# Mutating a nanobody against a Hyphomonas STAS domain protein

The target is a STAS domain-containing protein from Hyphomonas sp.

Target sequence: MTDLEAANSLVLETDLGAKAVAGLQAALLARRGRAIVIDARNVGHIGGGCLQLLLSAKLTWESDVQSFNLVSPSQTMIQALEFTGLDKAFSEEQGAIQ

Starting nanobody, numbered sequentially along the chain: QVQLQESGGGLVQAGGSLRLSCAASGYSVSDYWMGWYRQAPGKEREFVAAIFTDGITIYADSVKGRFTISRDNAKNTVYLQMNSLKPEDTAVYYCAANRDSPPFNFYWGQGTQVTVSS

Backbone model:
């Protein structure tokens, strides 16, 4: 059956600097309890605080046994993840054949 | 013409301390993500620490609590204070920089050797 993909999604803002941390935390907490899709296509700036918050959220969803998918990362998001060695933590591999 | 010059590497006994410096030219360190990577022989280069333009620091799990990255904007220099050094910290340490927005350019220093003996 077709799922409504937008039902629990979060589109990240363009400016994820220090001022965005509280709002991002609130948006994530409001969506906790089920699988989430994080759309990162608009990110033009990201601070260390928001990056740490996204990593913390990923670990939280994993602890909840719920999927956490970061999709369509902007160039800024890709570069921030690569610069901090977090790019593999946010990558998913679905090629395993059993 | 962005240039990064590391210094402060050397030989130290396990449990000892070293401070690495990365002097930058061609840009202000406050406008860039700054960081440290290291590469041991036969291993891939790995992330150690970063300081973002907002001053927030991020560390690899293997160095948390032992290493501190800091920035001195007046000297245009980034530091890595390394305490409680272990033989597994032995590596060439590279200063790294990237812009925090497009266009991106990933810059590397030439590296400084840190050798920790037991």
């Amino acid at each position: 059956m077709t799922d409504l993909e937008a039902a629990n999604s979060l589109v990240l803002e363009t400016d994820l600097g220090a001022k965005a941390v509280a709002g991002l935390q609130a948006a994530l907490l409001a969506r906790r309890g089920r699988a989430i899709v994080i759309d990162a296509r608009n990110v033009g700036h990201i601070g260390g605080g928001c990056l740490q918050l996204l990593l913390s959220a990923k670990l939280t969803w994993e602890s909840d046994v719920q999927s956490f998918n970061l999709v369509s990362p902007s160039q800024t998001m890709i570069q921030a993840l690569e610069f901090t060695g977090l790019d593999k933590a946010f990558s998913e591999e679905q090629g395993a054949i059993q | 013409q962005v240039q990064l010059q590391e210094s402060g590497g050397g030989l130290v006994q396990a449990g000892g301390s070293l401070r690495l410096s990365c002097a930058a030219s061609g840009y202000s360190v406050s406008d860039y993500w700054m960081g440290w990577y290291r590469q041991a022989p036969g291993k891939e280069r790995e992330f150690v620490a970063a300081i973002f333009t907002d001053g927030i620091t991020i560390y690899a799990d293997s160095v948390k609590g032992r290493f501190t990255i800091s920035r001195d904007n007046a000297k245009n220099t980034v530091y890595l204070q390394m305490n409680s050094l272990k033989p597994e910290d032995t590596a060439v340490y590279y200063c790294a920089a990237n812009r925090d927005s497009p266009p991106f350019n990933f810059y590397w220093g030439q590296g400084t050797q840190v050798t920790v003996s037991s």

All structures and effects on binding described here come from a structure prediction model, not from experiments.

Step 1. A50F, in the binder's CDR2, scores far below the starting design, which is the first baseline. Ala50 rests against target Phe83, and with phenylalanine in its place the model cannot position the binder reliably. The likely reason is crowding: a space that suits a methyl group beside the target's ring may have no room for a second ring.

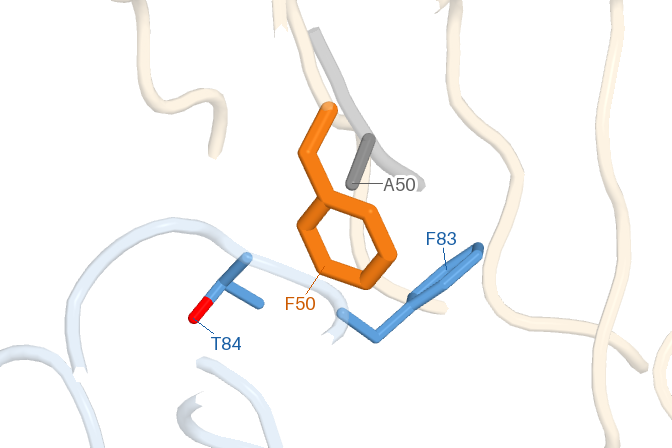
A50F beside target Phe83 and Thr84, with the old side chain in gray, the new one in orange and target residues in blue. Throughout, dashed lines are the polar contacts of just the one model drawn; the text follows the consensus of the predictions, so the two can differ.

Step 2. The CDR3 mutation N98I is predicted to diminish binding and is dropped. Binder Asn98 hydrogen-bonds to target Gln79 and touches target Phe83, while isoleucine keeps only the nonpolar contact. Binder Ala96 also leaves that ring. New contacts appear elsewhere, including binder Trp33 with target Ile46, but they apparently do not make up for the lost hydrogen bond and packing.

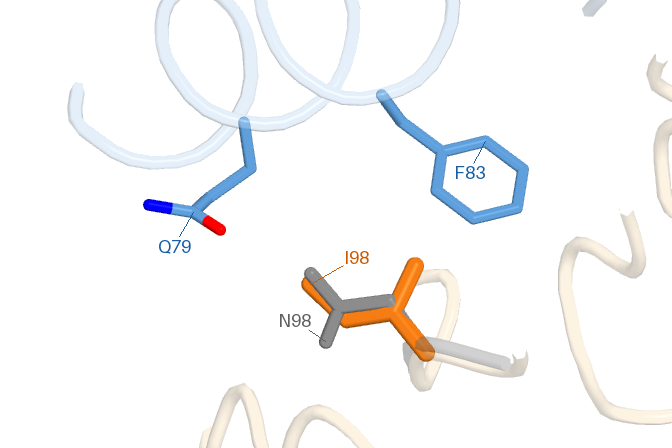
N98I with target Gln79 and Phe83.

Step 3. With P102S, also in CDR3, the modelled interface deteriorates sharply. Binder Pro102 only grazes target Gln75 and Thr76, yet the serine variant has no dependable binding mode. The contacts do not explain this. Proline restricts the backbone, so it may hold the loop in a shape that its neighbours need.

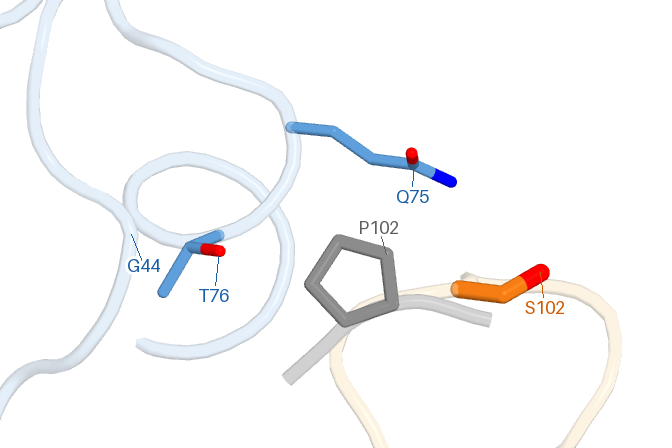
P102S overlaid on the baseline pose, near target Gly44, Gln75 and Thr76.

Step 4. G35S, in CDR1, comes out far behind in the prediction. Binder Gly35 scarcely reaches target Phe83. Serine meets the ring directly, but binder Ala50 and Ala96 both lose contact with it. The added side chain probably intrudes on the hollow that receives the ring, a cost that new contacts with target Gly85 and Gln52 do not offset.

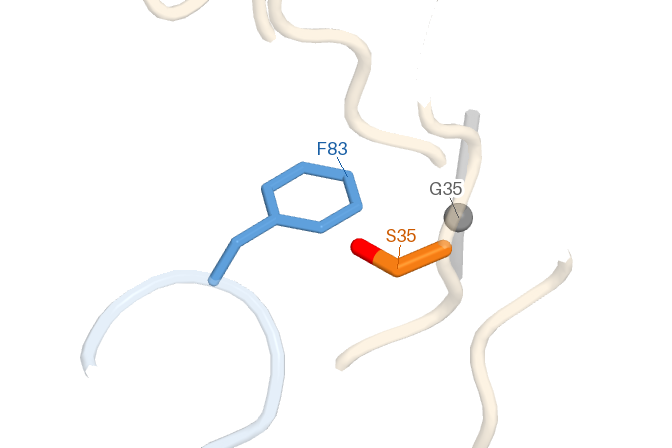
G35S next to target Phe83.

Step 5. F52N, in CDR2, is predicted to diminish binding greatly. Binder Phe52 lies across target Gly47, Gly48, Leu51 and Thr84, and the asparagine variant cannot be placed with confidence. Glycines leave the backbone exposed for a flat ring to cover, and leucine offers a hydrophobic partner. A short polar amide seems a poor match for such a surface.

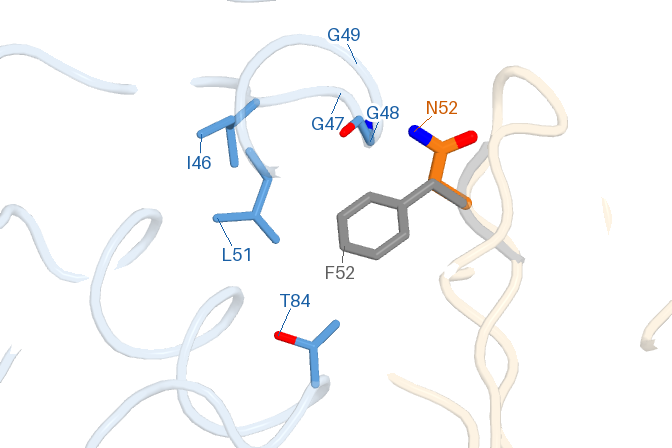
F52N superimposed on the baseline pose, with target residues including Gly47, Gly48, Leu51 and Thr84.

Step 6. The CDR2 mutation I56R scores far below the baseline. Binder Ile56 sits against target Gly48, and with arginine the arrangement of the complex becomes uncertain. A compact nonpolar side chain can lie close to a glycine, whereas a long charged one may be hard to fit there without costly loss of its surrounding water.

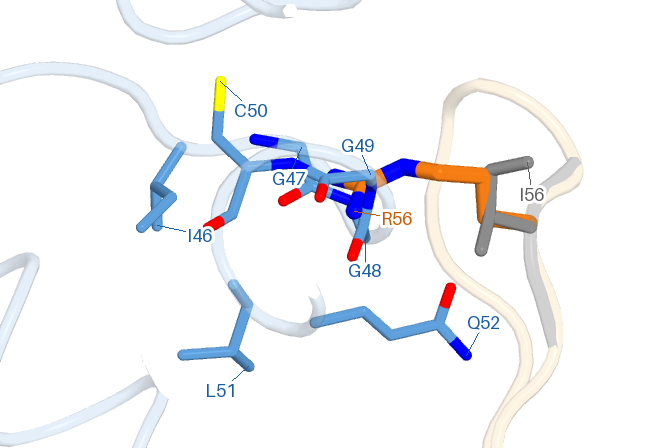
I56R laid onto the baseline pose, alongside target Ile46 through Gln52.

Step 7. D54N/I56N comes out far behind in the prediction. Binder Asp54 touches target Gly47 and hydrogen-bonds to the backbone of target Gly48, the residue that binder Ile56 covers. The double mutant yields no trustworthy complex. Aspartate often suits the exposed backbone NH groups at the start of a helix, so losing its charge may matter, but so may making position 56 polar.

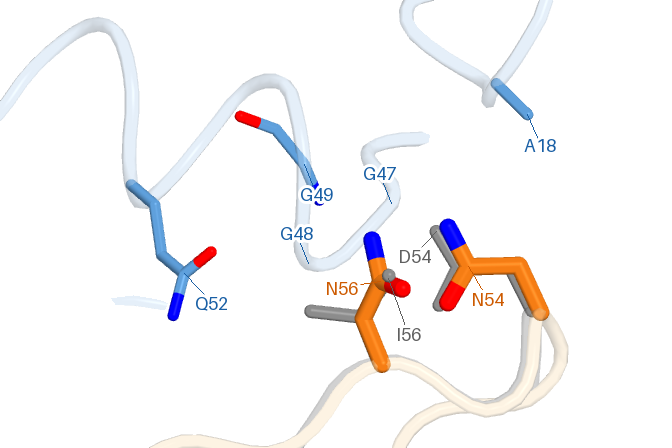
D54N/I56N overlaid on the baseline pose, near target Gly47, Gly48, Gly49 and Gln52.

Step 8. Under D100N/F106Y, both in CDR3, the modelled interface deteriorates. Binder residue 100 stays peripheral, with asparagine just brushing target His45. Binder Tyr106 preserves the contact that phenylalanine makes with target Phe83 and adds a hydrogen bond to its backbone, and further packing appears elsewhere. These gains leave the decline unexplained, and neither mutation can be singled out. The starting design remains the baseline.

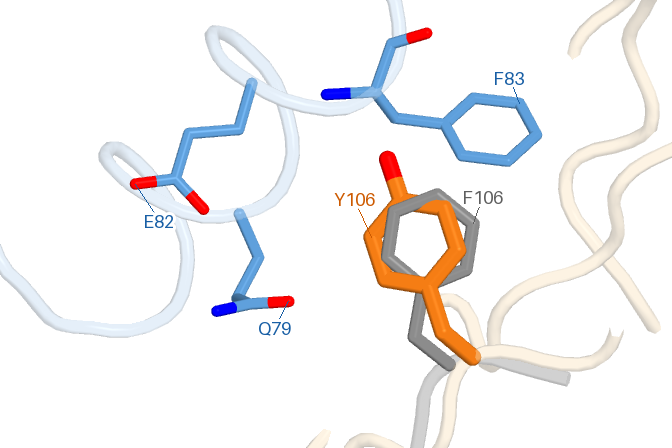
F106Y with target Gln79, Glu82 and Phe83.

Step 9. D100G is predicted to boost binding and is carried forward as the new baseline. Binder Asp100 makes only glancing contact with target Gly44, His45 and Thr76, and glycine retains just a light touch on the last of these. Direct contacts do not account for the gain. Glycine may let CDR3 bend more comfortably, or it may help by removing a charge that has no good partner.

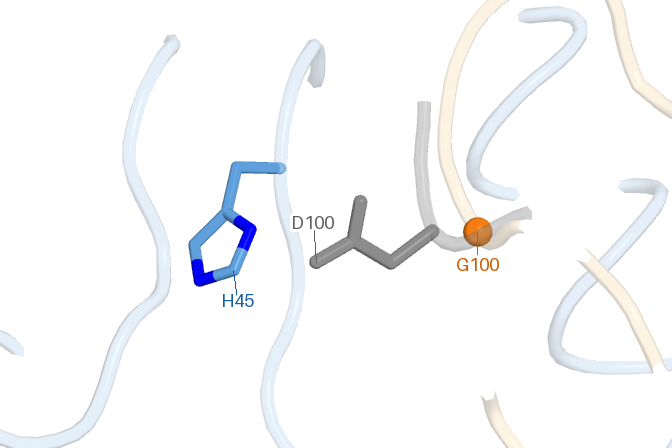
D100G near target His45.

Step 10. F52I scores far below the new baseline. The ring of binder Phe52 spans target Gly48, Leu51 and Thr84, whereas isoleucine reaches only the glycine. Binder Trp33 picks up the other two but gives up target Gln79, and binder Asp54 loses its packing against target Gly47. Taken with step 5, this suggests that hydrophobicity alone is insufficient and that the position needs the breadth of the ring.

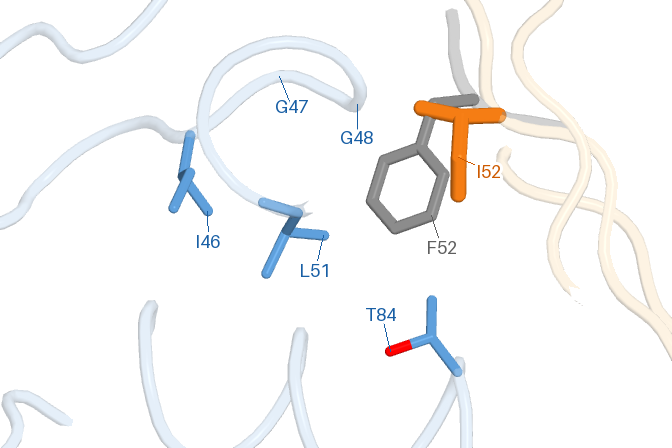
F52I among target Ile46, Gly47, Gly48, Leu51 and Thr84.

Step 11. The pair D54N/A97I is predicted to diminish binding severely. In the baseline, binder Asp54 hydrogen-bonds to the backbone of target Gly48 and Gly49, while binder Ala97, in CDR3, hardly meets target Phe83. The model finds no convincing placement for the variant. D54N is shared with step 7, which casts suspicion on it, although extra bulk at the base of CDR3 could also be responsible.

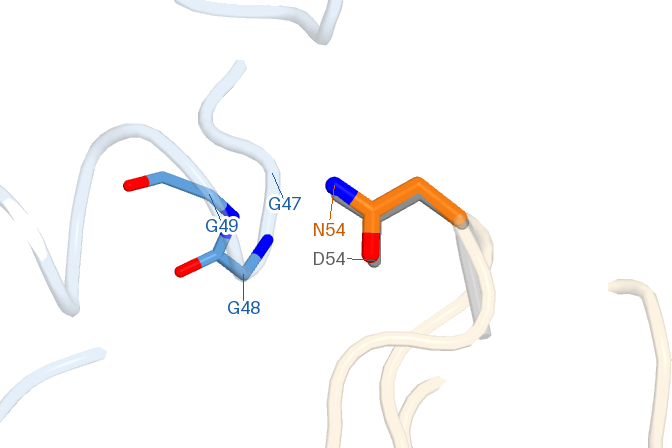
D54N superimposed on the baseline pose, beside target Gly47, Gly48 and Gly49.

Step 12. With I58K/A97P, the design comes out far behind in the prediction. Binder Ile58, in CDR2, nestles against target Leu51, Gln52 and Thr84, and binder Ala97 is marginal to the interface. No reliable complex emerges after the change. Lysine would bring a charge to a partly hydrophobic patch, and proline could distort the strand leading into CDR3. Either might be enough.

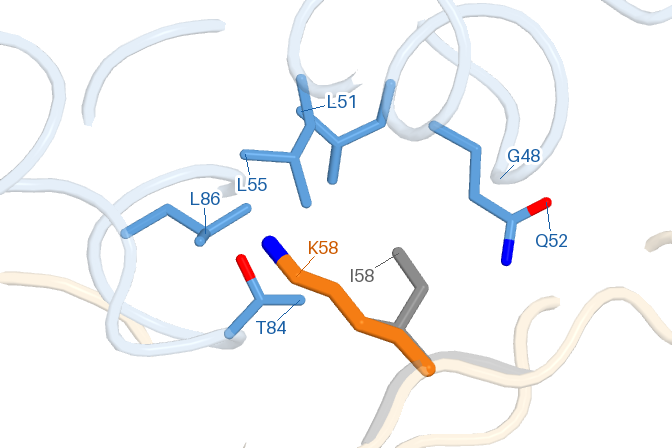
I58K laid onto the baseline pose, with target residues including Leu51, Gln52, Leu55 and Thr84.

Step 13. W33A, in CDR1, scores below the baseline. Binder Trp33 covers target Ile46, Gln79, Ala80 and Phe83, of which alanine keeps only Phe83. CDR3 contacts also shift: binder Asn98 loses its hydrogen bond to target Gln79, while the backbones of binder Gly100 and Phe104 bond to target Thr76 and Gln79, respectively. These new bonds may partly compensate for the missing indole surface.

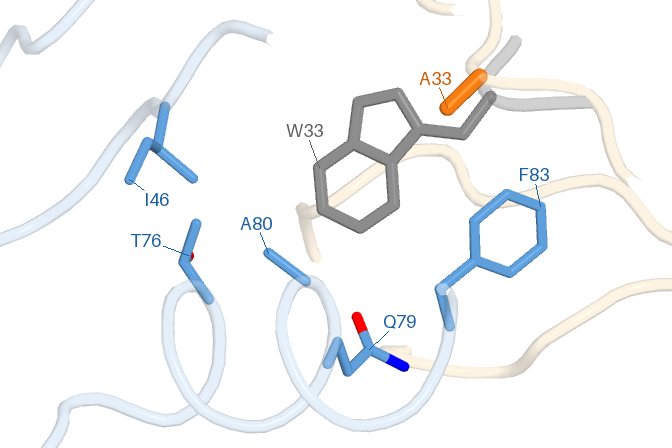
W33A facing target Ile46, Thr76, Gln79, Ala80 and Phe83.

Step 14. After D54T/I58V, the modelled interface deteriorates badly. The baseline uses binder Asp54 to bond with the backbone of target Gly48 and Gly49, and binder Ile58 to reach target Leu51, Gln52 and Thr84. The variant's position on the target is unresolved. Threonine removes the carboxylate and valine shortens the nonpolar reach, both plausible costs that this step cannot separate.

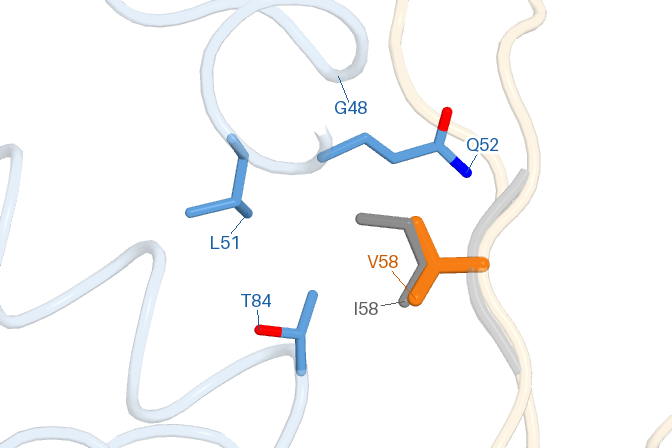
I58V overlaid on the baseline pose, near target Gly48, Leu51, Gln52 and Thr84.

Step 15. I56P/F106L comes out ahead in the prediction, and both mutations join D100G in the baseline. Their partners are unchanged: binder Pro56 lies against target Gly48 and Gly49, and binder Leu106 against target Phe83. The contacts therefore offer no clear cause. Proline may steady the CDR2 turn while staying compact and nonpolar, unlike the arginine and asparagine tried there, and leucine may fit more easily beside the target's ring. The gain belongs to the pair.

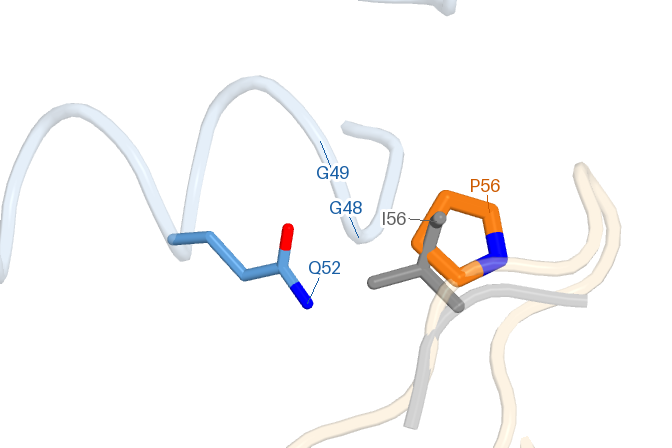
I56P with target Gly48, Gly49 and Gln52.

Step 16. T57L/F104R scores far below this baseline. Binder residue 57 keeps its hydrogen bond to target Gln52, which it makes through its backbone. Binder Arg104 forms a salt bridge with target Glu82 but abandons the packing of Phe104 along target Gln75, Thr76 and Gln79, and binder Asn98 loses its bond to that last residue. The contact changes point toward F104R, though an effect of T57L is not excluded.

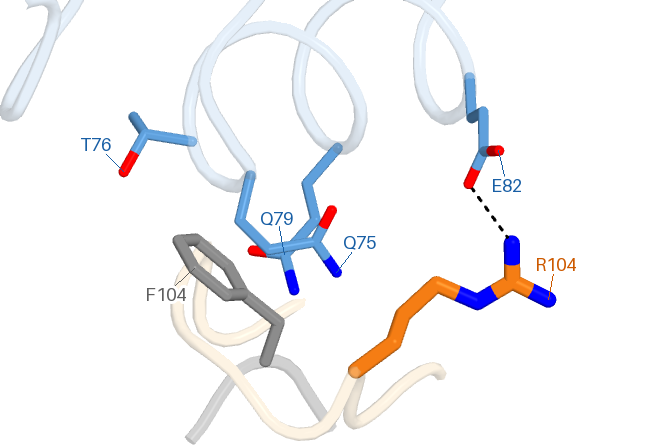
F104R with target Gln75, Thr76, Gln79 and Glu82.

Step 17. F52Y/D54E is predicted to diminish binding steeply. Binder Phe52 and Asp54 both sit directly against target Gly47 and Gly48, and the model cannot settle on a placement for the mutant. Each mutation is chemically conservative but lengthens its side chain, one by a hydroxyl and the other by a methylene. The fit against the target's backbone may be too close to allow one or both additions.

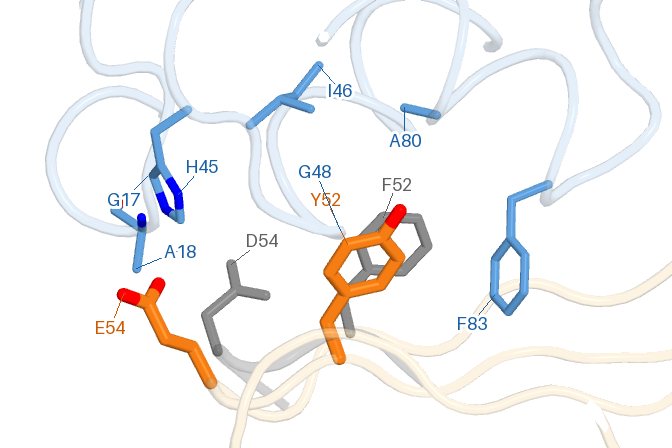
F52Y/D54E superimposed on the baseline pose, with target residues including Ala18, His45, Ile46, Gly48 and Phe83.

Step 18. With F104Q alone, the modelled interface deteriorates greatly. Binder Gln104 touches and hydrogen-bonds to target Thr76, but the contacts of Phe104 with target Gln75 and Gln79 disappear. Added packing between binder Tyr37 and target Phe83 does not rescue it. In line with step 16, a broad ring along this helix seems worth more than a polar link, even though the target residues are themselves polar.

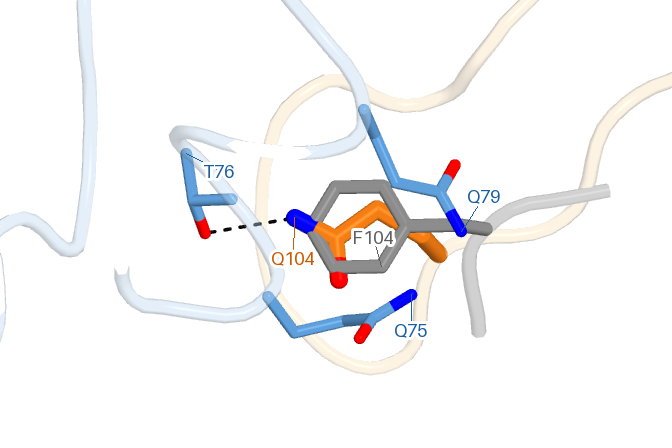
F104Q beside target Gln75, Thr76 and Gln79.

The best design overall is the baseline from step 15, which carries I56P/D100G/F106L. It scores above the starting nanobody, and its interface is predicted with confidence.

Final sequence: QVQLQESGGGLVQAGGSLRLSCAASGYSVSDYWMGWYRQAPGKEREFVAAIFTDGPTIYADSVKGRFTISRDNAKNTVYLQMNSLKPEDTAVYYCAANRGSPPFNLYWGQGTQVTVSS

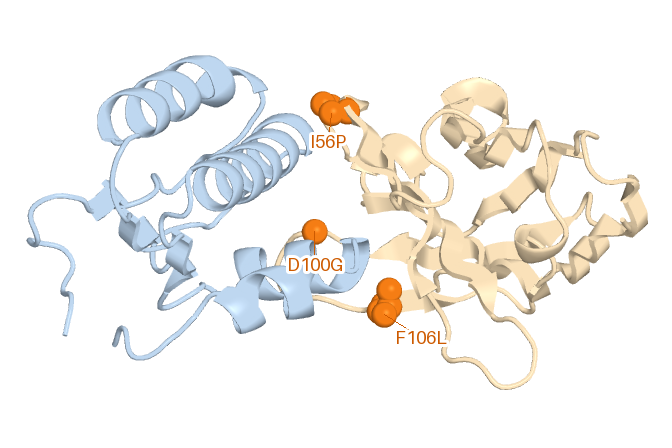
The whole final complex, with the target in pale blue, the binder in pale orange and the I56P/D100G/F106L side chains as orange spheres.

Against this target, the predictions favor a binder that surrounds target Phe83 without crowding it. Binder Trp33, Phe47, Ala50, Ala96, Asn98 and Leu106 line that site, while framework Tyr37 hydrogen-bonds to the backbone of target Glu82 and Phe83. Small residues are preferred at binder positions 35 and 50, a large aromatic at 33, and at 98 an amide able to bond with target Gln79.

Around target Gly47 to Gln52, the predictions favor close, mostly nonpolar cover from CDR2. Phenylalanine at binder position 52 has the clearest support, along with a compact nonpolar residue at 56. Binder Asp54 and Ile58 also look worth keeping, although they are only ever changed in double mutants. In CDR3, the preferred residues are Phe104 along the target helix bearing Gln75 to Gln79, with Gly100 and Pro102 perhaps shaping the loop.

The changes to avoid, by these predictions, are added bulk beside target Phe83, polar or charged replacements for the binder's nonpolar contact residues, and any trade of broad packing for a lone hydrogen bond or salt bridge.